The target is bacterial thioredoxin.

Target sequence: MAAMTITKKNIHKVLNSGKPVLIDFWAPWCGPCRMAAPIVDEVAKETAKKVRVGKVDIDSEPELAEQFGIMSIPTLVLLKDKKVAARSVGLRSKKAILEMIGT

Starting minibinder sequence: VFNIDLDKVFDNEEILKNEDKLVEISNQIMEDVLEYLFEKKGKKSEEIRQLKRLYRFLKRIRKKAKDKSFRKSIKNRARYILRLIRKLKQ

Backbone model:
Amino acid sequence: MAAMTITKKNIHKVLNSGKPVLIDFWAPWCGPCRMAAPIVDEVAKETAKKVRVGKVDIDSEPELAEQFGIMSIPTLVLLKDKKVAARSVGLRSKKAILEMIGT
Amino acid sequence: VFNIDLDKVFDNEEILKNEDKLVEISNQIMEDVLEYLFEKKGKKSEEIRQLKRLYRFLKRIRKKAKDKSFRKSIKNRARYILRLIRKLKQ
């Protein structure tokens, strides 16, 4: 399952799914973010049984970006039990993202 | 990286009337914002000054922009830059 779009309207359901959540914070104007997108989708498909993978467009979701303290993009945030467990700033390889998740 | 002289943009009425050019310029401004944050080479006061300059250019673009959705995105981008400035002052 590819990364799902997360907005302020659905994030509460996503975080209550009982799985860890990996969130890709991005924006359309961000070149490296566009390069990261297919990599994040591959991770989402490979880890679907273990992790919920989603994405937040900070251009349309400024409140979510503020809530998670997002300064630079792309930024990946891993949440476990609704708490930030890890952050990764910048473009990352698929291997690095899988290591961050713990698989 | 797209290198546009922002002062020259606002001296050129043909550019200011071209909504696609305004979109392109606003996108370049945001890429410049990311480069300032990522490089961590300057002093905080210089970074804040450059971010304030880019913020002001976004506000000027918004005054010329006509599309409602584009005007909204510029507002959100300006909000993001102000948050970056506030964080750097801490």

All structures and binding outcomes described here come from computational prediction, and none has been measured.

Trial 1 makes the replacement N76->W in helix 5 of the binder. In the starting design, N76 forms a hydrogen bond to the backbone of the target's D59 and rests against its P62. The replacement is predicted to be strongly deleterious. The variant cannot be placed on the target with confidence, so there are no new contacts to read. A likely reason is that asparagine's short amide fits close to the target's main chain, where a bulky indole would struggle to find room and keep the same bond. N76 stays.

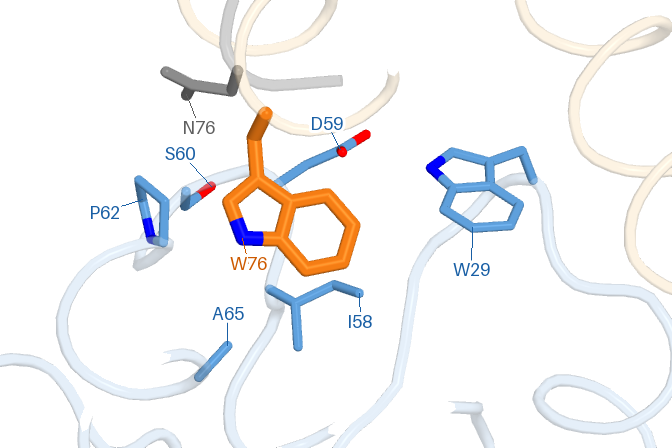
N76->W is shown near the target's D59 and P62, with the old side chain in gray, the new one in orange and target residues in blue. In every panel, a dashed line is a polar contact in that particular model; the discussion ignores those that don't recur across predictions.

Trial 2 combines L34->Y in helix 3 with N76->D. The binder's L34 touches the target's C30, and N76 has its bond to the D59 backbone. This variant scores far below the starting design and has no dependable bound arrangement. Aspartate is about the size of asparagine, but its side chain normally cannot donate a hydrogen bond, and it would bring negative charge close to D59. Tyrosine may also be too large for position 34. Either could be responsible, and neither is kept.

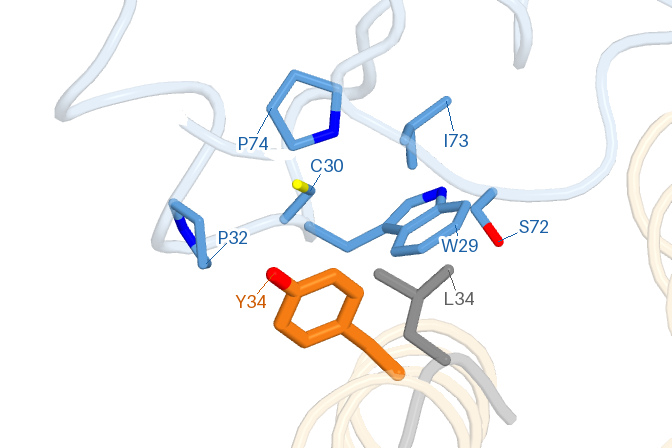
L34->Y is shown with target residues including W29, C30, S72 and I73.

Trial 3 pairs M30->R in helix 3 with R77->I in helix 5. Both original side chains lie against the target's W29, and R77 also forms a salt bridge with the target's D59. Together the replacements are predicted to be highly deleterious, and no reliable complex emerges. Isoleucine cannot form the salt bridge, while arginine at position 30 puts a charge where a flexible, nonpolar methionine met the tryptophan ring. Both plausibly hurt, though their effects cannot be separated. The starting design remains the best design so far.

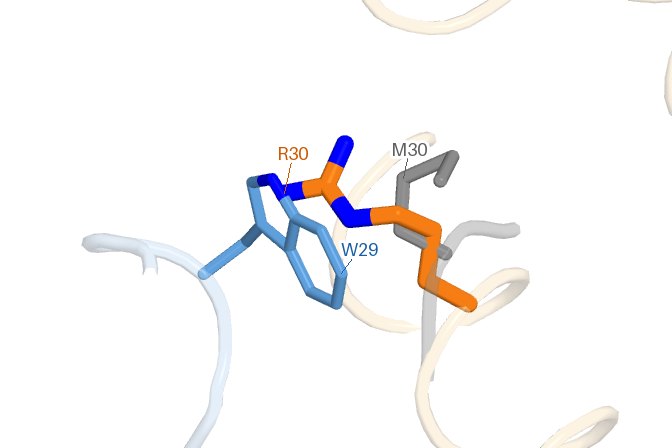
M30->R is shown beside the target's W29, with the variant overlaid on the earlier design's pose.

Trial 4 tests Y80->Q alone. This helix 5 tyrosine lies against the target's W29, I58 and M71 and forms a hydrogen bond to the M71 backbone. The variant scores far below the best design so far, and its position on the target is uncertain. Tyrosine offers a broad ring for nonpolar neighbours and holds a hydroxyl at a fixed distance from the helix. Glutamine can form hydrogen bonds too, but it probably lacks the surface and reach to do both jobs. Because it is the only replacement, the loss can be assigned to position 80, and the tyrosine is retained.

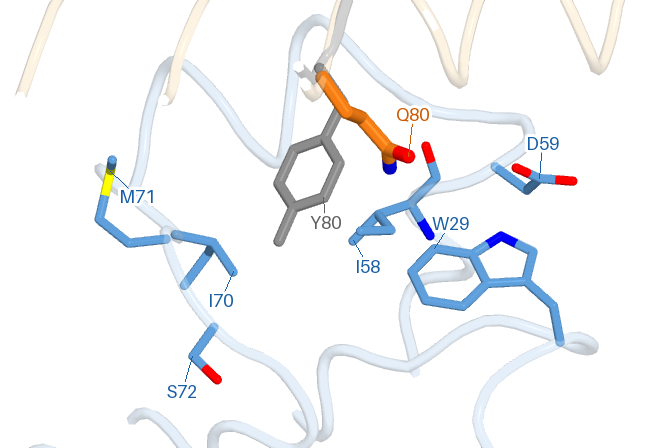
Y80->Q is shown on the earlier design's pose, among target residues including W29, I58 and M71.

In trial 5 the replacements are R79->M and Y80->L. The binder's R79 touches the target's P62 and E63 and forms salt bridges with E63 and E66, while Y80 sits against W29, I58 and M71. The predicted effect is severely deleterious, with no trustworthy docking to inspect. Methionine keeps much of arginine's length without its charge, and leucine is nonpolar but has neither ring nor hydroxyl. The result is consistent with this surface needing polar partners as well as nonpolar ones, though it does not show which loss matters more. Both replacements are dropped.

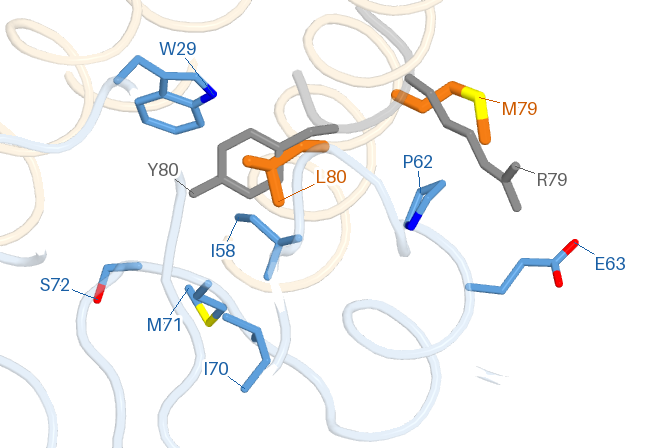
Y80->L and R79->M are shown with target residues including W29, I58, P62, E63 and M71.

Trial 6 brings together M30->L and Y80->Q, altering the methionine that meets the target's W29 and the tyrosine that bonds to its M71 backbone. The pair scores far below the best design so far, and the binder finds no convincing placement. Y80->Q has a similarly large effect alone, so it is enough to explain the result. Little can be learned about leucine at position 30, and the starting sequence stands.

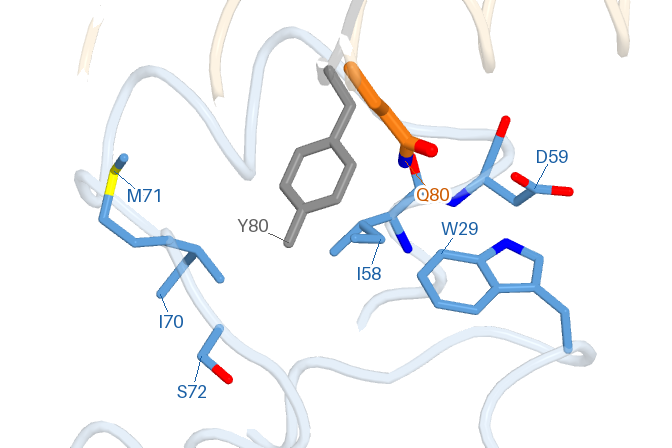
Y80->Q is overlaid on the earlier design's pose, with the target's W29, I58 and M71 among the residues drawn.

Trial 7 makes the single replacement L34->E, at the helix 3 leucine that touches the target's C30. It is predicted to be neutral. E34 now lies against the target's W29 and forms a hydrogen bond to the backbone of its I73, but the binder's Y80 loses its bond to the M71 backbone. The gain and the loss may roughly cancel, which is a reason to inspect the whole interface after any replacement. The glutamate is not adopted.

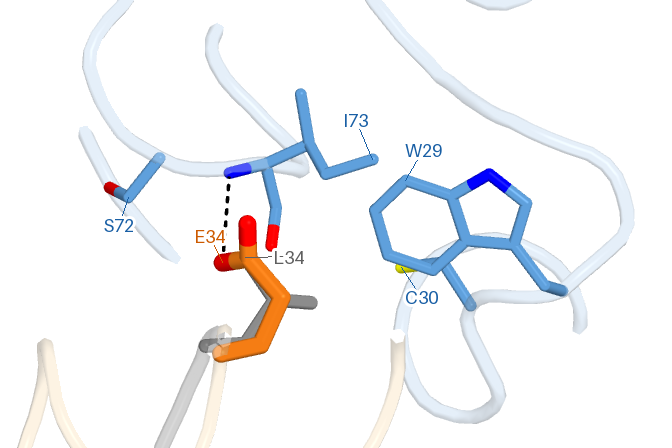
L34->E is shown with the target's W29, C30, S72 and I73.

Trial 8 tries L34->Q, again in place of the leucine next to the target's C30. This variant scores above the starting design and becomes the best design so far. Like glutamate, Q34 meets W29 and bonds to the I73 backbone. Here, however, Y80 keeps its hydrogen bond, and the binder's L37 gains a contact with the target's S72. Glutamine and glutamate are nearly the same shape, so the difference probably lies in their end groups. An uncharged amide can both donate and accept hydrogen bonds, and it is less costly to shield from water than a carboxylate. Q34 is carried forward.

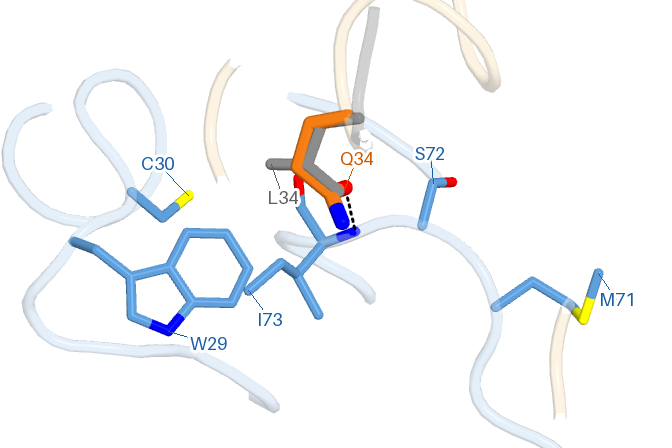
L34->Q is shown with the target's W29, C30, M71, S72 and I73.

Trial 9 changes two helix 3 residues, M30->F and F38->L. In the best design so far, M30 touches the target's W29, and F38 spreads across its S72, I73, V89 and G90. The combination is predicted to be strongly deleterious, leaving the bound geometry unresolved. Both replacements are nonpolar, which suggests that shape matters here. A rigid ring at position 30 may crowd the tryptophan, or leucine at 38 may cover too little of the patch that phenylalanine reaches. Neither is tested alone, and neither is kept.

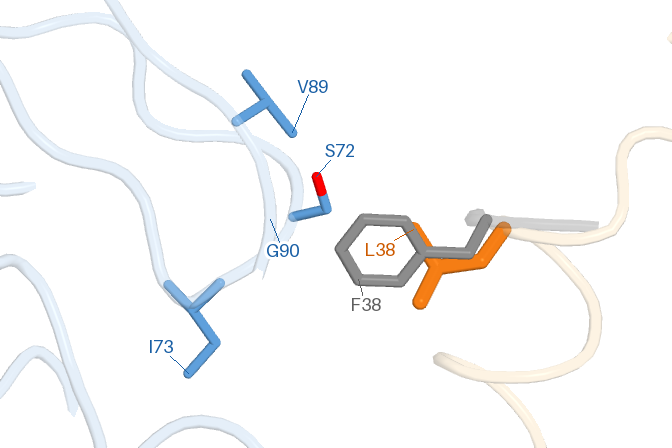
F38->L is shown on the earlier design's pose, beside the target's S72, I73, V89 and G90.

Trial 10 introduces Q50->E in helix 4, where the glutamine has no persistent contact with the target. The variant scores about level with the best design so far. E50 also stays clear of the target, so the added negative charge presumably has little to attract or repel across the interface. Q50 remains.

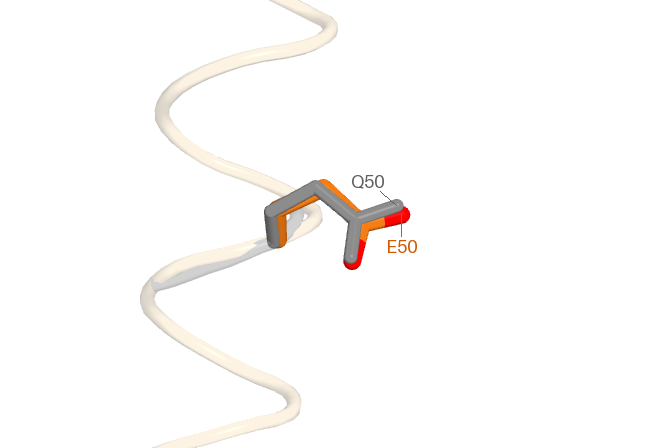
Q50->E is shown, with no target residue near enough to be drawn.

Trial 11 is R77->K. The arginine lies against the target's W29 and D59 and forms a salt bridge with the latter. The replacement is predicted to be deleterious. K77 keeps the salt bridge, and the binder's S73 gains a hydrogen bond to D59, but position 77 no longer touches W29 and the binder's L37 loses its contact with the target's S72. Positive charge alone therefore seems insufficient. Arginine's flat guanidinium group can lie against an aromatic ring while pairing with a carboxylate, something lysine's compact amino group does less well. R77 is retained.

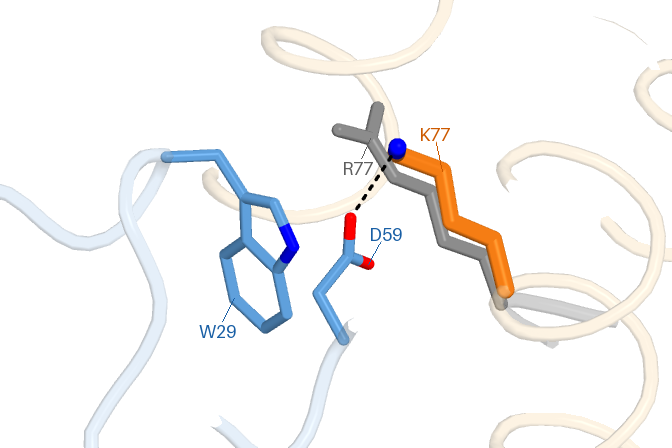
R77->K is shown with the target's W29 and D59.

Trial 12 makes the replacement K87->R, at a helix 5 lysine that touches the target's M71. The predicted effect is neutral. R87 touches the same methionine and gains no new partner. The contact probably relies on the hydrocarbon stretch that both side chains share, so the kind of charged tip matters little here. The design keeps K87.

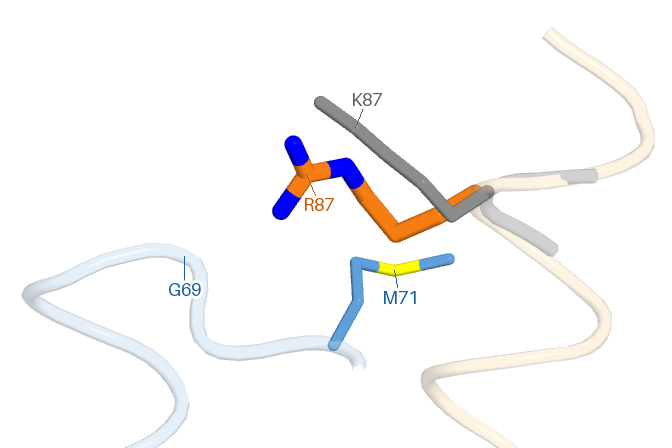
K87->R is shown with the target's G69 and M71.

Trial 13 tests E31->V in helix 3, where the glutamate only grazes the target's W29. This variant scores about the same as the best design so far. Valine's contact with the ring is just as marginal, which suggests that a short nonpolar side chain here buries too little surface to help. E31 is left in place.

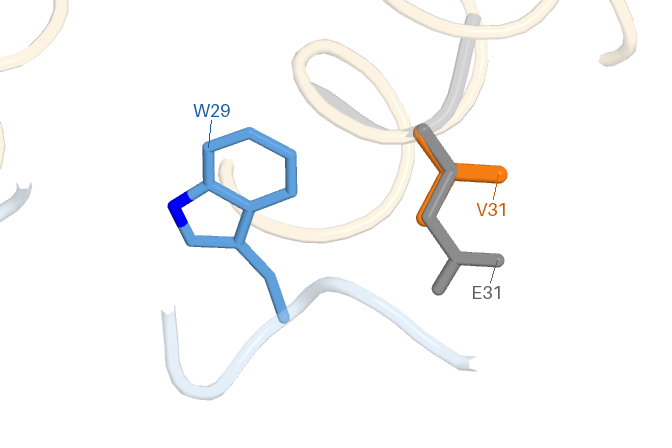
E31->V is shown beside the target's W29.

Trial 14 combines R77->H and R79->Q. These arginines supply the binder's salt bridges, R77 to the target's D59 and R79 to its E63 and E66, and they also touch W29 and P62 respectively. The variant scores far below the best design so far, with no well-defined complex. Histidine is shorter and mostly uncharged at neutral pH, and glutamine has no charge, so the acidic patch probably loses its partners. How the damage divides between the positions is unknown, and both arginines stay.

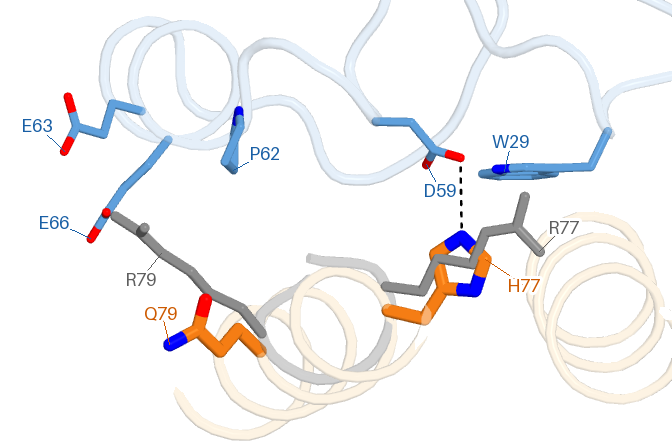
R77->H and R79->Q are shown with the target's W29, D59, P62, E63 and E66.

Trial 15 pairs E31->P with R77->A. E31 only brushes the target's W29, whereas R77 rests on that ring and pairs with D59. A large deleterious effect is predicted, and the binder's placement becomes unreliable. Alanine can supply neither of arginine's interactions. Proline lacks the backbone NH that a helix uses for hydrogen bonding, so it could distort helix 3 even from a position that hardly meets the target. Either might account for the result, and both are discarded.

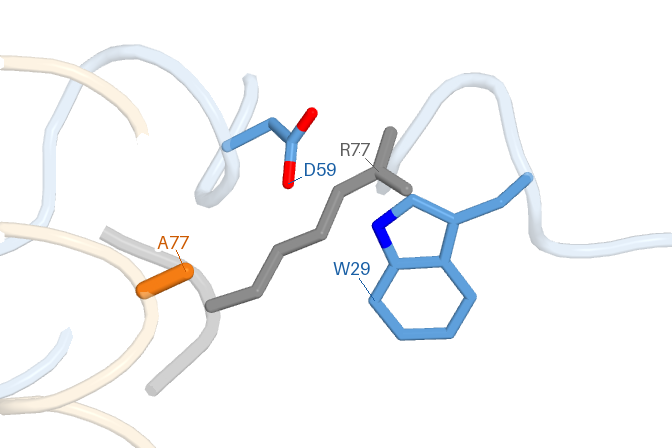
R77->A is shown with the target's W29 and D59, the variant overlaid on the earlier design's pose.

Trial 16 makes the replacements Y55->R in helix 4 and S69->K in helix 5 of the binder. Neither original residue has a lasting contact with the target. The pair is predicted to be beneficial, and both are carried forward. R55 and K69 make no lasting contact either, so the contacts do not explain the gain. Added positive charge might complement the target's acidic patch from a distance, or the replacements might steady the binder's fold, but these are conjectures, and neither replacement can be credited alone.

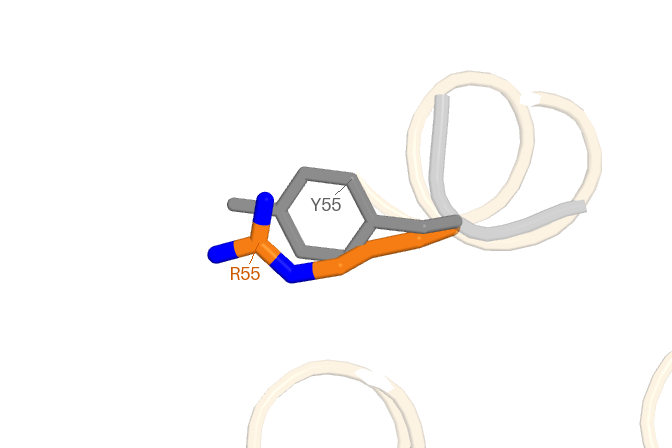
Y55->R is shown, with no target residue within drawing range.

The best design overall carries L34->Q, Y55->R and S69->K. It scores far above the starting design, and its interface is predicted with confidence.

Final minibinder sequence: VFNIDLDKVFDNEEILKNEDKLVEISNQIMEDVQEYLFEKKGKKSEEIRQLKRLRRFLKRIRKKAKDKKFRKSIKNRARYILRLIRKLKQ

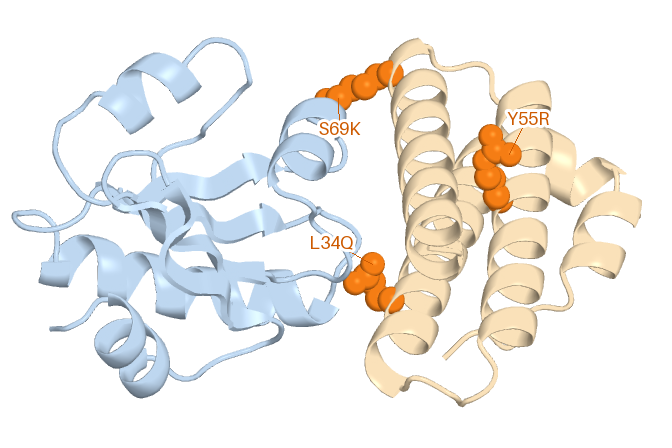
The whole final complex is shown with the target in pale blue, the binder in pale orange and the side chains that differ from the start as orange spheres.

Against this target, the predictions favor a binder that surrounds the target's W29, forms hydrogen bonds to the backbone of nearby loops, and meets D59, E63 and E66 with positive charge. On binder helix 5, the clearest preferences are a small amide at 76 for the D59 backbone, arginine at 77 for both W29 and D59, and tyrosine at 80 for I58 and M71. The binder's R79 pairs with the target's E63 and E66, though it is never varied alone. Its R83 bonds to the target's I70 backbone and its L84 touches M71, both untested, while position 87 accepts lysine or arginine.

On helix 3, the predictions favor glutamine at 34, where it bonds to the target's I73 backbone. The binder's N27 and M30 lie against the target's W29, L37 meets S72, and F38 covers S72 and V89, although their individual importance is not established. The clearest things to avoid are a bulky ring at 76, lysine at 77 and glutamine at 80. Combined replacements that remove the salt-bridging arginines, or reshape M30 and F38 together, are also strongly disfavored.